Shaping a minibinder against a bleomycin resistance protein

The binder covered a surface of the Pseudoalteromonas bleomycin resistance protein formed mostly by loops, where aromatic rings and prolines lay among charged side chains. All structures and outcomes described here were predicted by computation, and none was checked by experiment.

Target sequence: MTFHSPIPIIRSFDKQVAHAFYIEFLGFKIDWQHQYQADLPMYMQISKDTCILHLSEHYGDASPGMSIRIGCDDLKSYHTHLIKKQFKHARPDIIVQPWGLEMAISDPFGNKLIFFQSAE

Starting binder sequence: DAYVERVLEDLLEQVRRRGHVSEYYDERRGRWLRVDPGLTELLQLFLRMSPDEQEYLRPVAERRVRRFLRNQ

A model of the two together, with the target as the first chain:
Amino acid sequence: MTFHSPIPIIRSFDKQVAHAFYIEFLGFKIDWQHQYQADLPMYMQISKDTCILHLSEHYGDASPGMSIRIGCDDLKSYHTHLIKKQFKHARPDIIVQPWGLEMAISDPFGNKLIFFQSAE
Amino acid sequence: DAYVERVLEDLLEQVRRRGHVSEYYDERRGRWLRVDPGLTELLQLFLRMSPDEQEYLRPVAERRVRRFLRNQ
């Protein structure tokens, strides 16, 4: 028996704001979404390559202020791609750490995404 | 909507002063309304954000207050 990668649940307060940030800016795709009615909470799965995240508008599924580290193979290329999109005032920088490269981005709901590329 | 905006500012002031809001006196209905925990959570987050982040999220907060007023 083997455990697999966790799927983080990220607190979202608005589908359109989340879509602009996670899909349009960060380049995730929507795998599926679930909502009983337009005024009821949305729950969705998004992914990019093998990275899978959930976004939940349900109170209690998650709290804002979560930090997530996401490993990638070529952080500099992803950084260049994001800068060209000019999402609002977002100008994330790559920070050099002893353990590798990092790029921190805050989402619209107070969550923090840390993209990293490990040193050898 | 001016009423929604006023209610939002009233709720934010209560959270600013007390850190929390669970009830709101609705002048149009003449009675107290219960503020659900999800709305309270959004308002608490809103007050911790920068002015630029608040401006971006304000339409979300207004939509949520409109829903709160409608679902009573």
């Amino acid at each position: 028996m083997t455990f697999h990668s966790p799927i983080p649940i990220i607190r979202s307060f608005d589908k359109q704001v989340a879509h602009a940030f996670y899909i349009e800016f960060l380049g995730f795709k929507i795998d599926w979404q679930h909502q009983y009615q337009a005024d009821l909470p949305m729950y969705m799965q998004i992914s990019k390559d093998t990275c899978i995240l959930h976004l939940s508008e349900h109170y209690g599924d998650a709290s804002p202020g979560m930090s997530i580290r996401i490993g990638c193979d070529d952080l500099k290329s992803y950084h260049t791609h994001l800068i060209k999109k000019q999402f609002k005032h977002a100008r994330p920088d790559i920070i050099v750490q002893p353990w590798g490269l990092e790029m921190a981005i805050s989402d619209p709901f107070g969550n923090k995404l840390i993209f990293f590329q490990s040193a050898e | 909507d001016a009423y929604v905006e006023r209610v939002l500012e009233d709720l934010l002031e209560q959270v600013r002063r007390r850190g929390h809001v669970s009830e709101y006196y609705d002048e149009r209905r003449g009675r107290w309304l219960r503020v659900d925990p999800g709305l309270t959570e959004l308002l608490q987050l809103f007050l911790r954000m920068s002015p630029d982040e608040q401006e971006y999220l304000r339409p979300v907060a207004e939509r949520r207050v409109r829903r709160f007023l409608r679902n009573q």

On the second helix of the 72-residue binder, Glu41 formed a salt bridge with target Arg11, and Glu41, Leu42 and Leu45 gathered around target Phe13. The third helix contributed nonpolar contacts and two arginines paired with target aspartates. This design was the first running best.

The first variant changed binder glutamate 41 to leucine and tyrosine 56 to alanine. Predicted binding was far weaker. Besides pairing with Arg11, Glu41 had rested against target Phe13, Tyr59 and Pro64, while Tyr56 on the third helix had touched target Val17, Lys88 and Pro108. With both a charge and a large ring removed, the binder could not be placed reliably.

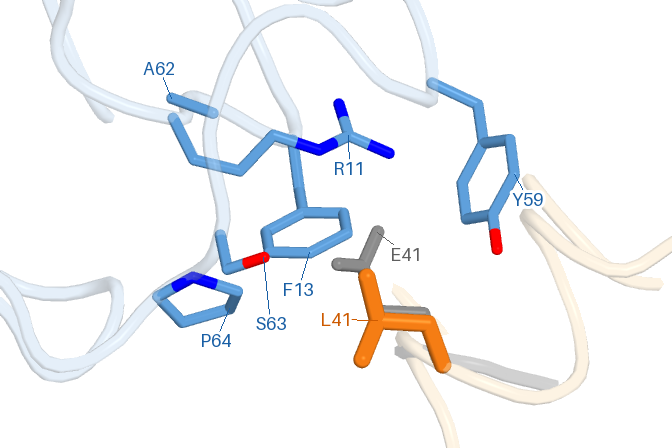
Glutamate 41 to leucine, overlaid on the earlier pose near target Arg11 and Phe13, with the old side chain gray, the new one orange and target residues blue. In every panel, a dashed line is a polar contact in that particular model; the text counts only contacts that most of the models share.

Changing leucine 57 to isoleucine and arginine 63 to proline, both in the third helix, made predicted binding much weaker. Leu57 had touched target Phe109, and Arg63 had paired with target Asp14. No dependable complex emerged, plausibly because proline both removes the charge and interrupts a helix's backbone hydrogen bonds.

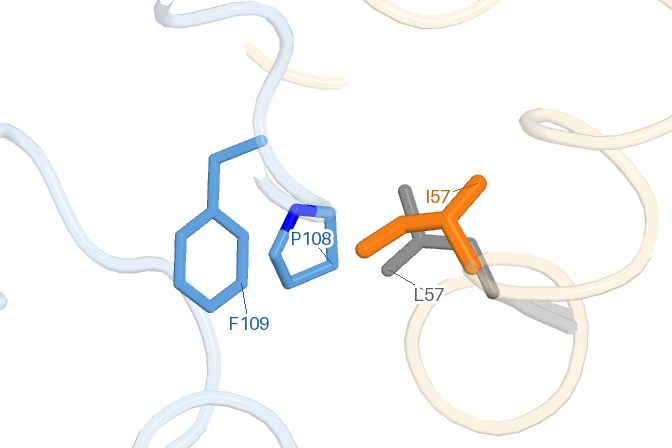
Leucine 57 to isoleucine, beside target Pro108 and Phe109.

The next variant combined glutamate 41 to lysine, leucine 45 to serine and leucine 57 to histidine. Its predicted binding was far weaker, and its position uncertain. Lysine would bring a like charge toward target Arg11, while small, polar serine would poorly replace a leucine that had nestled among target Phe13, Pro64 and Phe109.

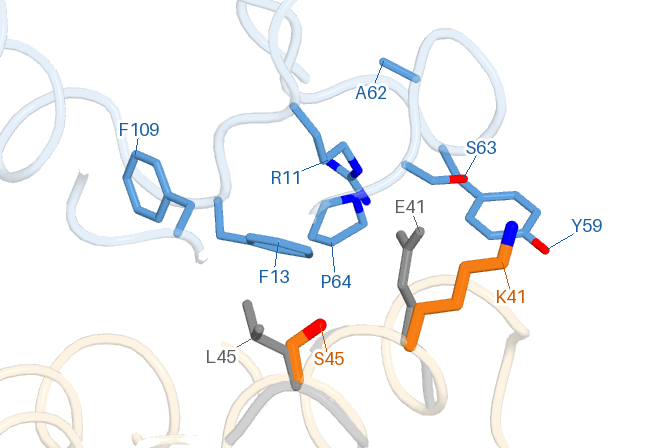
Glutamate 41 to lysine and leucine 45 to serine, overlaid on the earlier pose near target Arg11, Phe13 and Phe109.

With threonine 40 to aspartate, leucine 42 to phenylalanine and glutamate 53 to histidine, predicted binding was stronger, and this variant became the running best. Position 40 made no lasting contact either way, and Phe42 kept leucine's contact with target Phe13, now ring against ring. In the third helix, His53 lay against target Pro108 and hydrogen-bonded to its backbone, where glutamate had found no steady partner. Nearby, binder Tyr56 traded target Lys88 for His89, Leu57 moved from target Phe109 to Val17 and Pro108, and Val60 left target Phe13. Either new ring may have helped, but neither was tried alone.

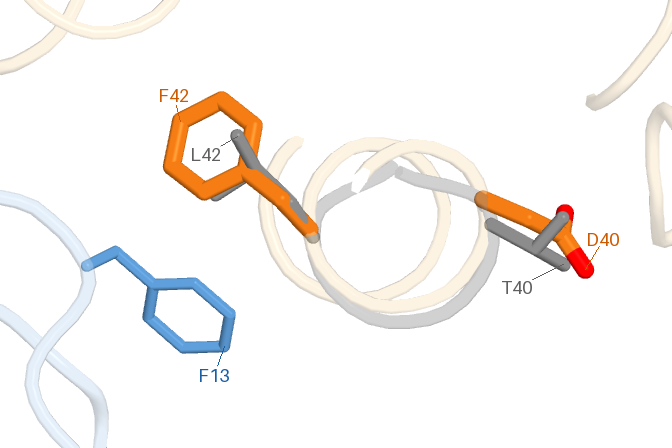
Leucine 42 to phenylalanine and threonine 40 to aspartate, with target Phe13.

Glycine 38 to tyrosine and arginine 63 to glutamate gave much weaker predicted binding, with no trustworthy placement. Gly38, in the second helix, had only grazed target Arg11, Phe13 and Tyr59, and there may have been no room for a ring. Arg63 had bonded to target Asp14 and Gln16, and a glutamate there would probably repel the aspartate.

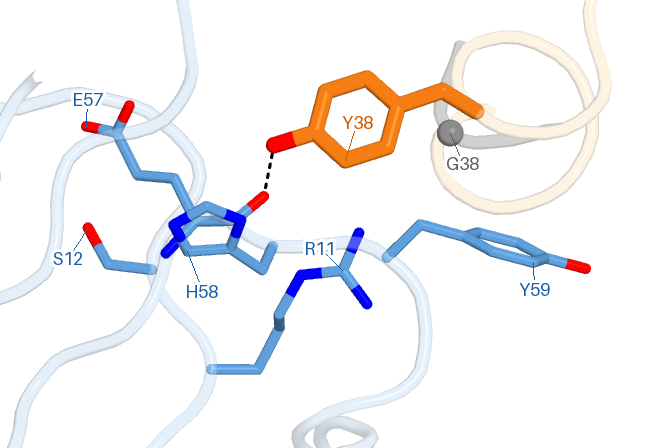
Glycine 38 to tyrosine, near target Arg11, Glu57 and Tyr59.

When glutamate 41 was changed to arginine and leucine 57 to alanine, predicted binding was far weaker. The complex was unresolved, but the earlier geometry suggested that the new arginine would face the equally positive target Arg11. Alanine would also reach less far toward target Val17 and Pro108.

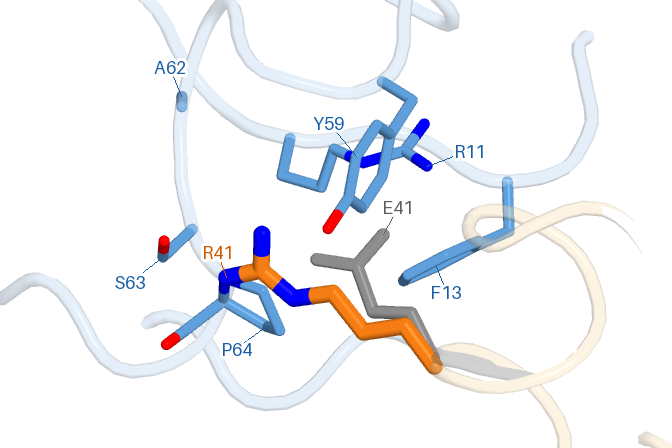
Glutamate 41 to arginine, overlaid on the earlier pose near target Arg11 and Tyr59.

Another variant changed proline 37, glutamate 41 and arginine 63 each to leucine. Predicted binding weakened sharply, and no convincing arrangement remained. Pro37, in the second helix, had leaned on target Tyr59, and the other two had paired with target Arg11 and Asp14. Leucine offered nonpolar surface but could replace neither salt bridge.

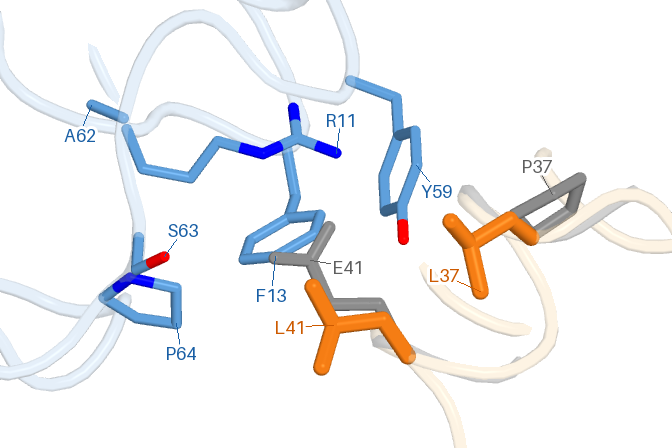
Glutamate 41 and proline 37 to leucine, overlaid on the earlier pose near target Arg11 and Tyr59.

Leucine 45 to aspartate, histidine 53 to phenylalanine and valine 60 to histidine together left predicted binding far weaker. The binder had no settled position. Aspartate would put a charge among nonpolar target Phe13, Pro64 and Phe109, and phenylalanine could not keep the hydrogen bond to target Pro108. Histidine may also have crowded the third helix where Val60 had met target Asp14 and Val17.

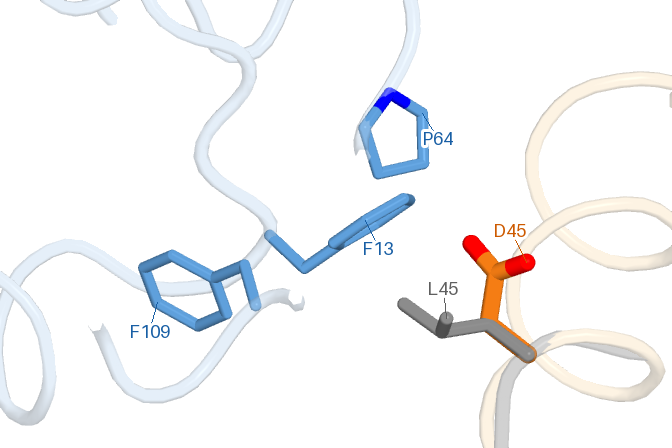
Leucine 45 to aspartate, overlaid on the earlier pose among target Phe13, Pro64 and Phe109.

A variant carrying glutamate 41 to isoleucine, leucine 45 to lysine and valine 60 to alanine had much weaker predicted binding. Its contacts could not be assigned. Likely costs were leaving target Arg11 without its partner and stripping water from a charged lysine beside target Phe13 and Phe109.

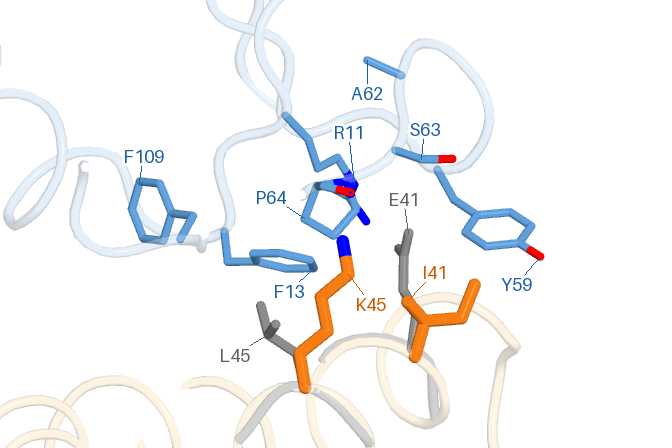
Glutamate 41 to isoleucine and leucine 45 to lysine, overlaid on the earlier pose near target Arg11, Phe13 and Phe109.

Next came glycine 38 to leucine, glutamate 41 to asparagine and tyrosine 56 to serine. Predicted binding was far weaker, without a reliable complex. Asparagine, though polar, is shorter than glutamate and has no charge to offer target Arg11. Serine removed the ring that had met target Val17, His89 and Pro108, while leucine added bulk close to the target.

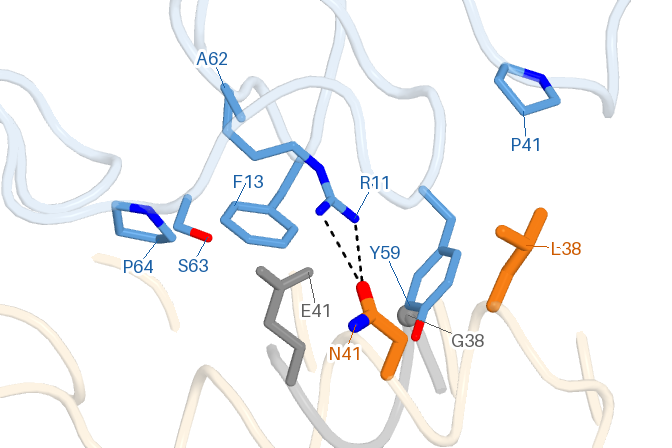
Glutamate 41 to asparagine and glycine 38 to leucine, near target Arg11, Phe13 and Tyr59.

Changing glutamate 27 to proline and leucine 45 to phenylalanine strengthened predicted binding, and both changes entered the running best. Position 27 lay in a loop, without steady target contact before or after. Phe45 retained target Phe13, Pro64 and Phe109 and also reached Gly110, suggesting that the larger ring filled this nonpolar patch better, although the proline may have contributed. Elsewhere, binder Val60 regained target Phe13 and Arg67 touched target Asp39, while Leu57 drew back from target Val17 and Pro108.

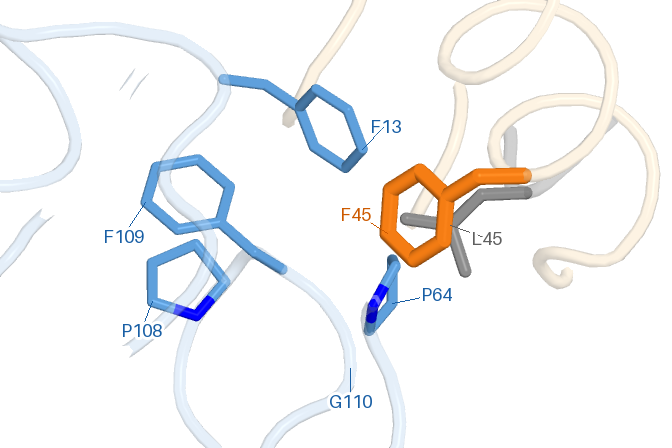
Leucine 45 to phenylalanine, among target Phe13, Pro64, Phe109 and Gly110.

Aspartate 1 to glycine, histidine 20 to serine and valine 60 to alanine produced much weaker predicted binding. Positions 1 and 20, both in loops, had no lasting target contact in either form. Ala60 kept target Asp14 but lost Phe13 and Val17, and binder His53 lost both its hydrogen bond and its packing with target Pro108. The contacts did not reveal which change had disturbed the histidine.

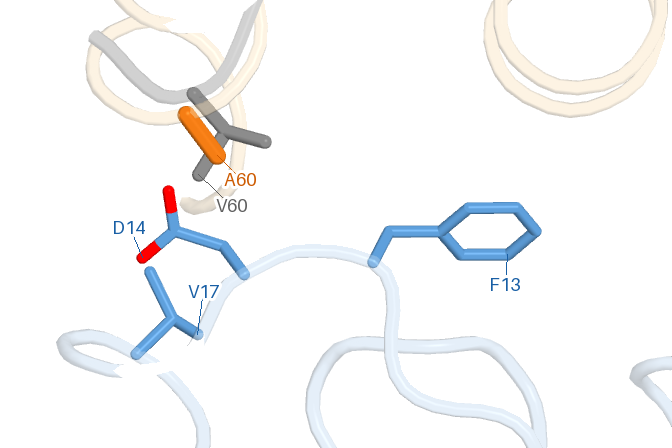
Valine 60 to alanine, beside target Phe13, Asp14 and Val17.

With glutamate 41 to leucine, tyrosine 56 to isoleucine and valine 60 to serine, predicted binding was far weaker, and the binder's placement became doubtful. The changes removed the charge facing target Arg11, the ring against target His89 and Pro108, and a nonpolar group beside target Val17. Any of these losses could have mattered.

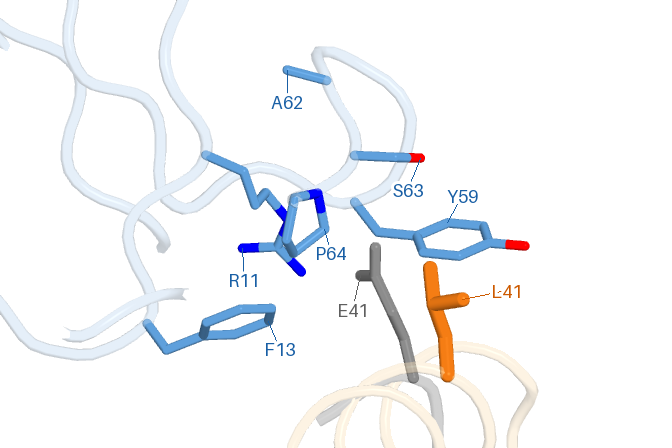
Glutamate 41 to leucine, near target Arg11, Phe13 and Tyr59.

The following variant returned phenylalanine 45 to leucine and changed leucine 57 to phenylalanine and arginine 63 to methionine. Much weaker predicted binding resulted, with no clear docking arrangement. Leu45 had supported a complex earlier, so that reversal alone seemed an incomplete explanation. Methionine could not reproduce arginine's bonds to target Asp14 and Gln16, and a ring at 57 may have fitted poorly where leucine had only skimmed the target.

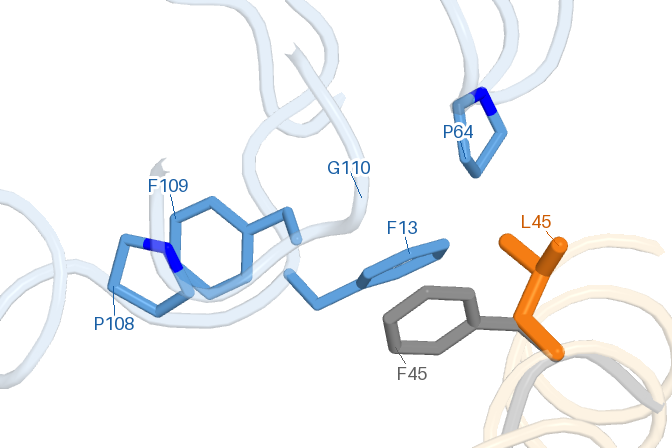
Phenylalanine 45 to leucine, overlaid on the earlier pose among target Phe13, Pro64 and Phe109.

Arginine 34 to proline, methionine 49 to glutamine and valine 60 to alanine gave stronger predicted binding and a new running best. Neither position 34, in the second strand, nor position 49, in a loop, touched the target steadily before or after. Ala60 again kept only target Asp14, so the contacts did not explain the gain. The same alanine had appeared in much poorer variants, which shows why one change cannot be judged from a combination.

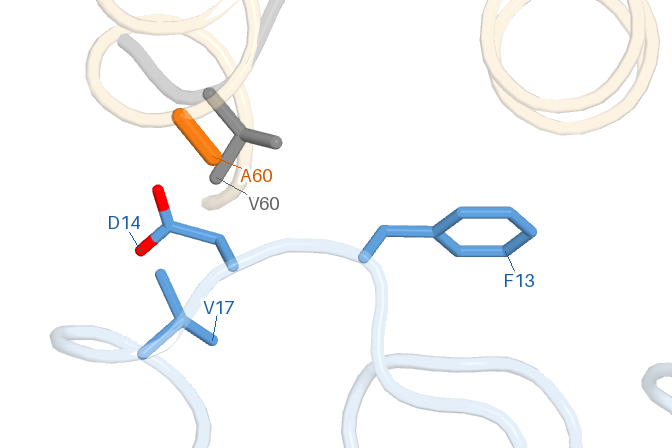
Valine 60 to alanine, with target Phe13, Asp14 and Val17.

Changing phenylalanine 45 to tyrosine, tyrosine 56 to arginine and arginine 64 to tyrosine made predicted binding far weaker and left the complex undefined. The added hydroxyl at 45 may have been hard to bury, and arginine may have poorly replaced the ring against target Val17, His89 and Pro108. Arg64, in the third helix, had sat near the like charge of target Arg11, but had also hydrogen-bonded to the backbone of target Phe13.

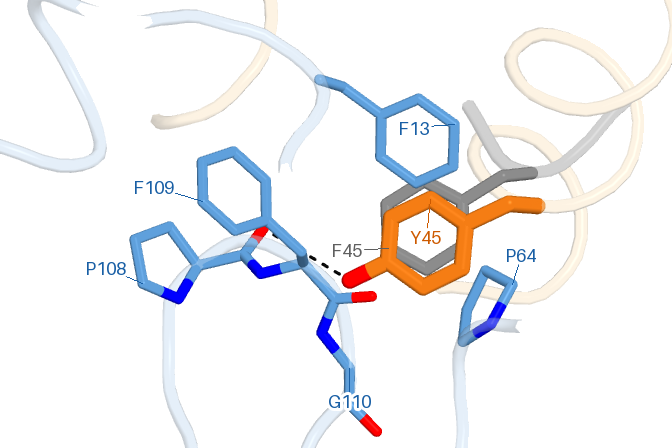
Phenylalanine 45 to tyrosine, among target Phe13, Pro64 and Phe109.

For arginine 63 to tyrosine and arginine 67 to valine, both in the third helix, predicted binding was much weaker. Tyr63 hydrogen-bonded to target Asp39, giving up arginine's bonds to target Asp14 and Gln16, while Val67 still touched Asp39. Binder Leu57 and Arg64 gained packing against target Val17 and Phe13, respectively. These gains apparently could not offset losing two positive charges beside the target's aspartates.

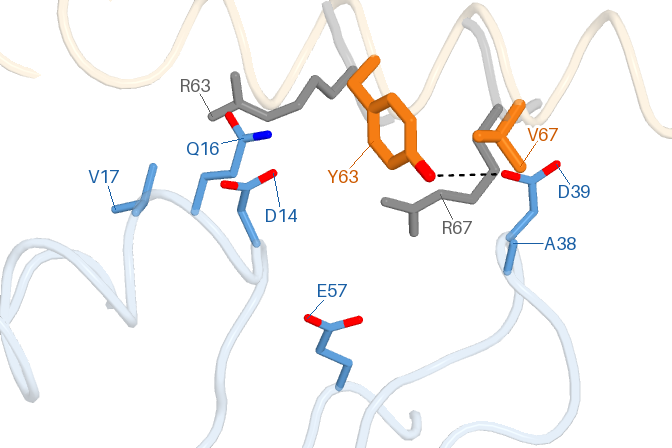
Arginine 63 to tyrosine and arginine 67 to valine, near target Asp14, Gln16 and Asp39.

The best design overall was the fifteenth variant, which differed from the start by Pro27, Pro34, Asp40, Phe42, Phe45, Gln49, His53 and Ala60. Its predicted binding was far stronger than the starting design's, and its interface was modelled with confidence.

Final binder sequence: DAYVERVLEDLLEQVRRRGHVSEYYDPRRGRWLPVDPGLDEFLQFFLRQSPDHQEYLRPAAERRVRRFLRNQ

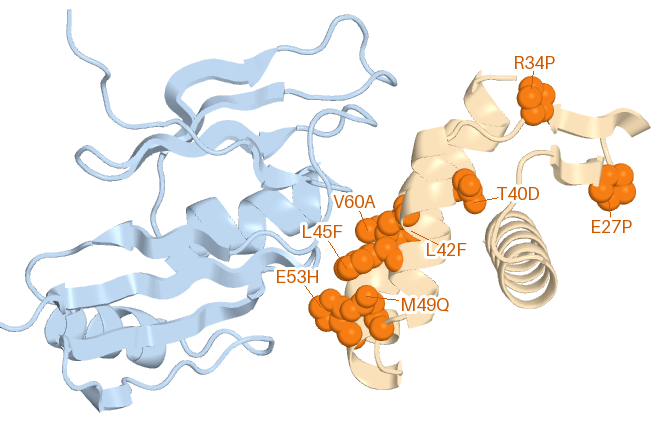
The final complex, with the target pale blue, the binder pale orange and side chains that differ from the start as orange spheres.

The predictions favored a nonpolar center flanked by complementary charges. At the center, binder Phe42 and Phe45 met target Phe13, with Phe45 extending to Pro64, Phe109 and Gly110, while binder Pro37 rested on target Tyr59. Around target Pro108, the favored binder side chains were a hydrogen-bonding histidine at 53 and an aromatic tyrosine at 56. The favored charges were glutamate at 41 for target Arg11 and arginine at 63 for target Asp14 and Gln16, with binder Arg67 and Arg70 beside target Asp39. Position 60 accepted valine or, in one setting, alanine.

The predictions disfavored every combination that replaced binder Glu41, Tyr56 or Arg63, put a charged or hydroxyl-bearing side chain at 45, or added bulk at Gly38. Because changes always came in groups, each of these preferences remained an inference from the pattern across variants.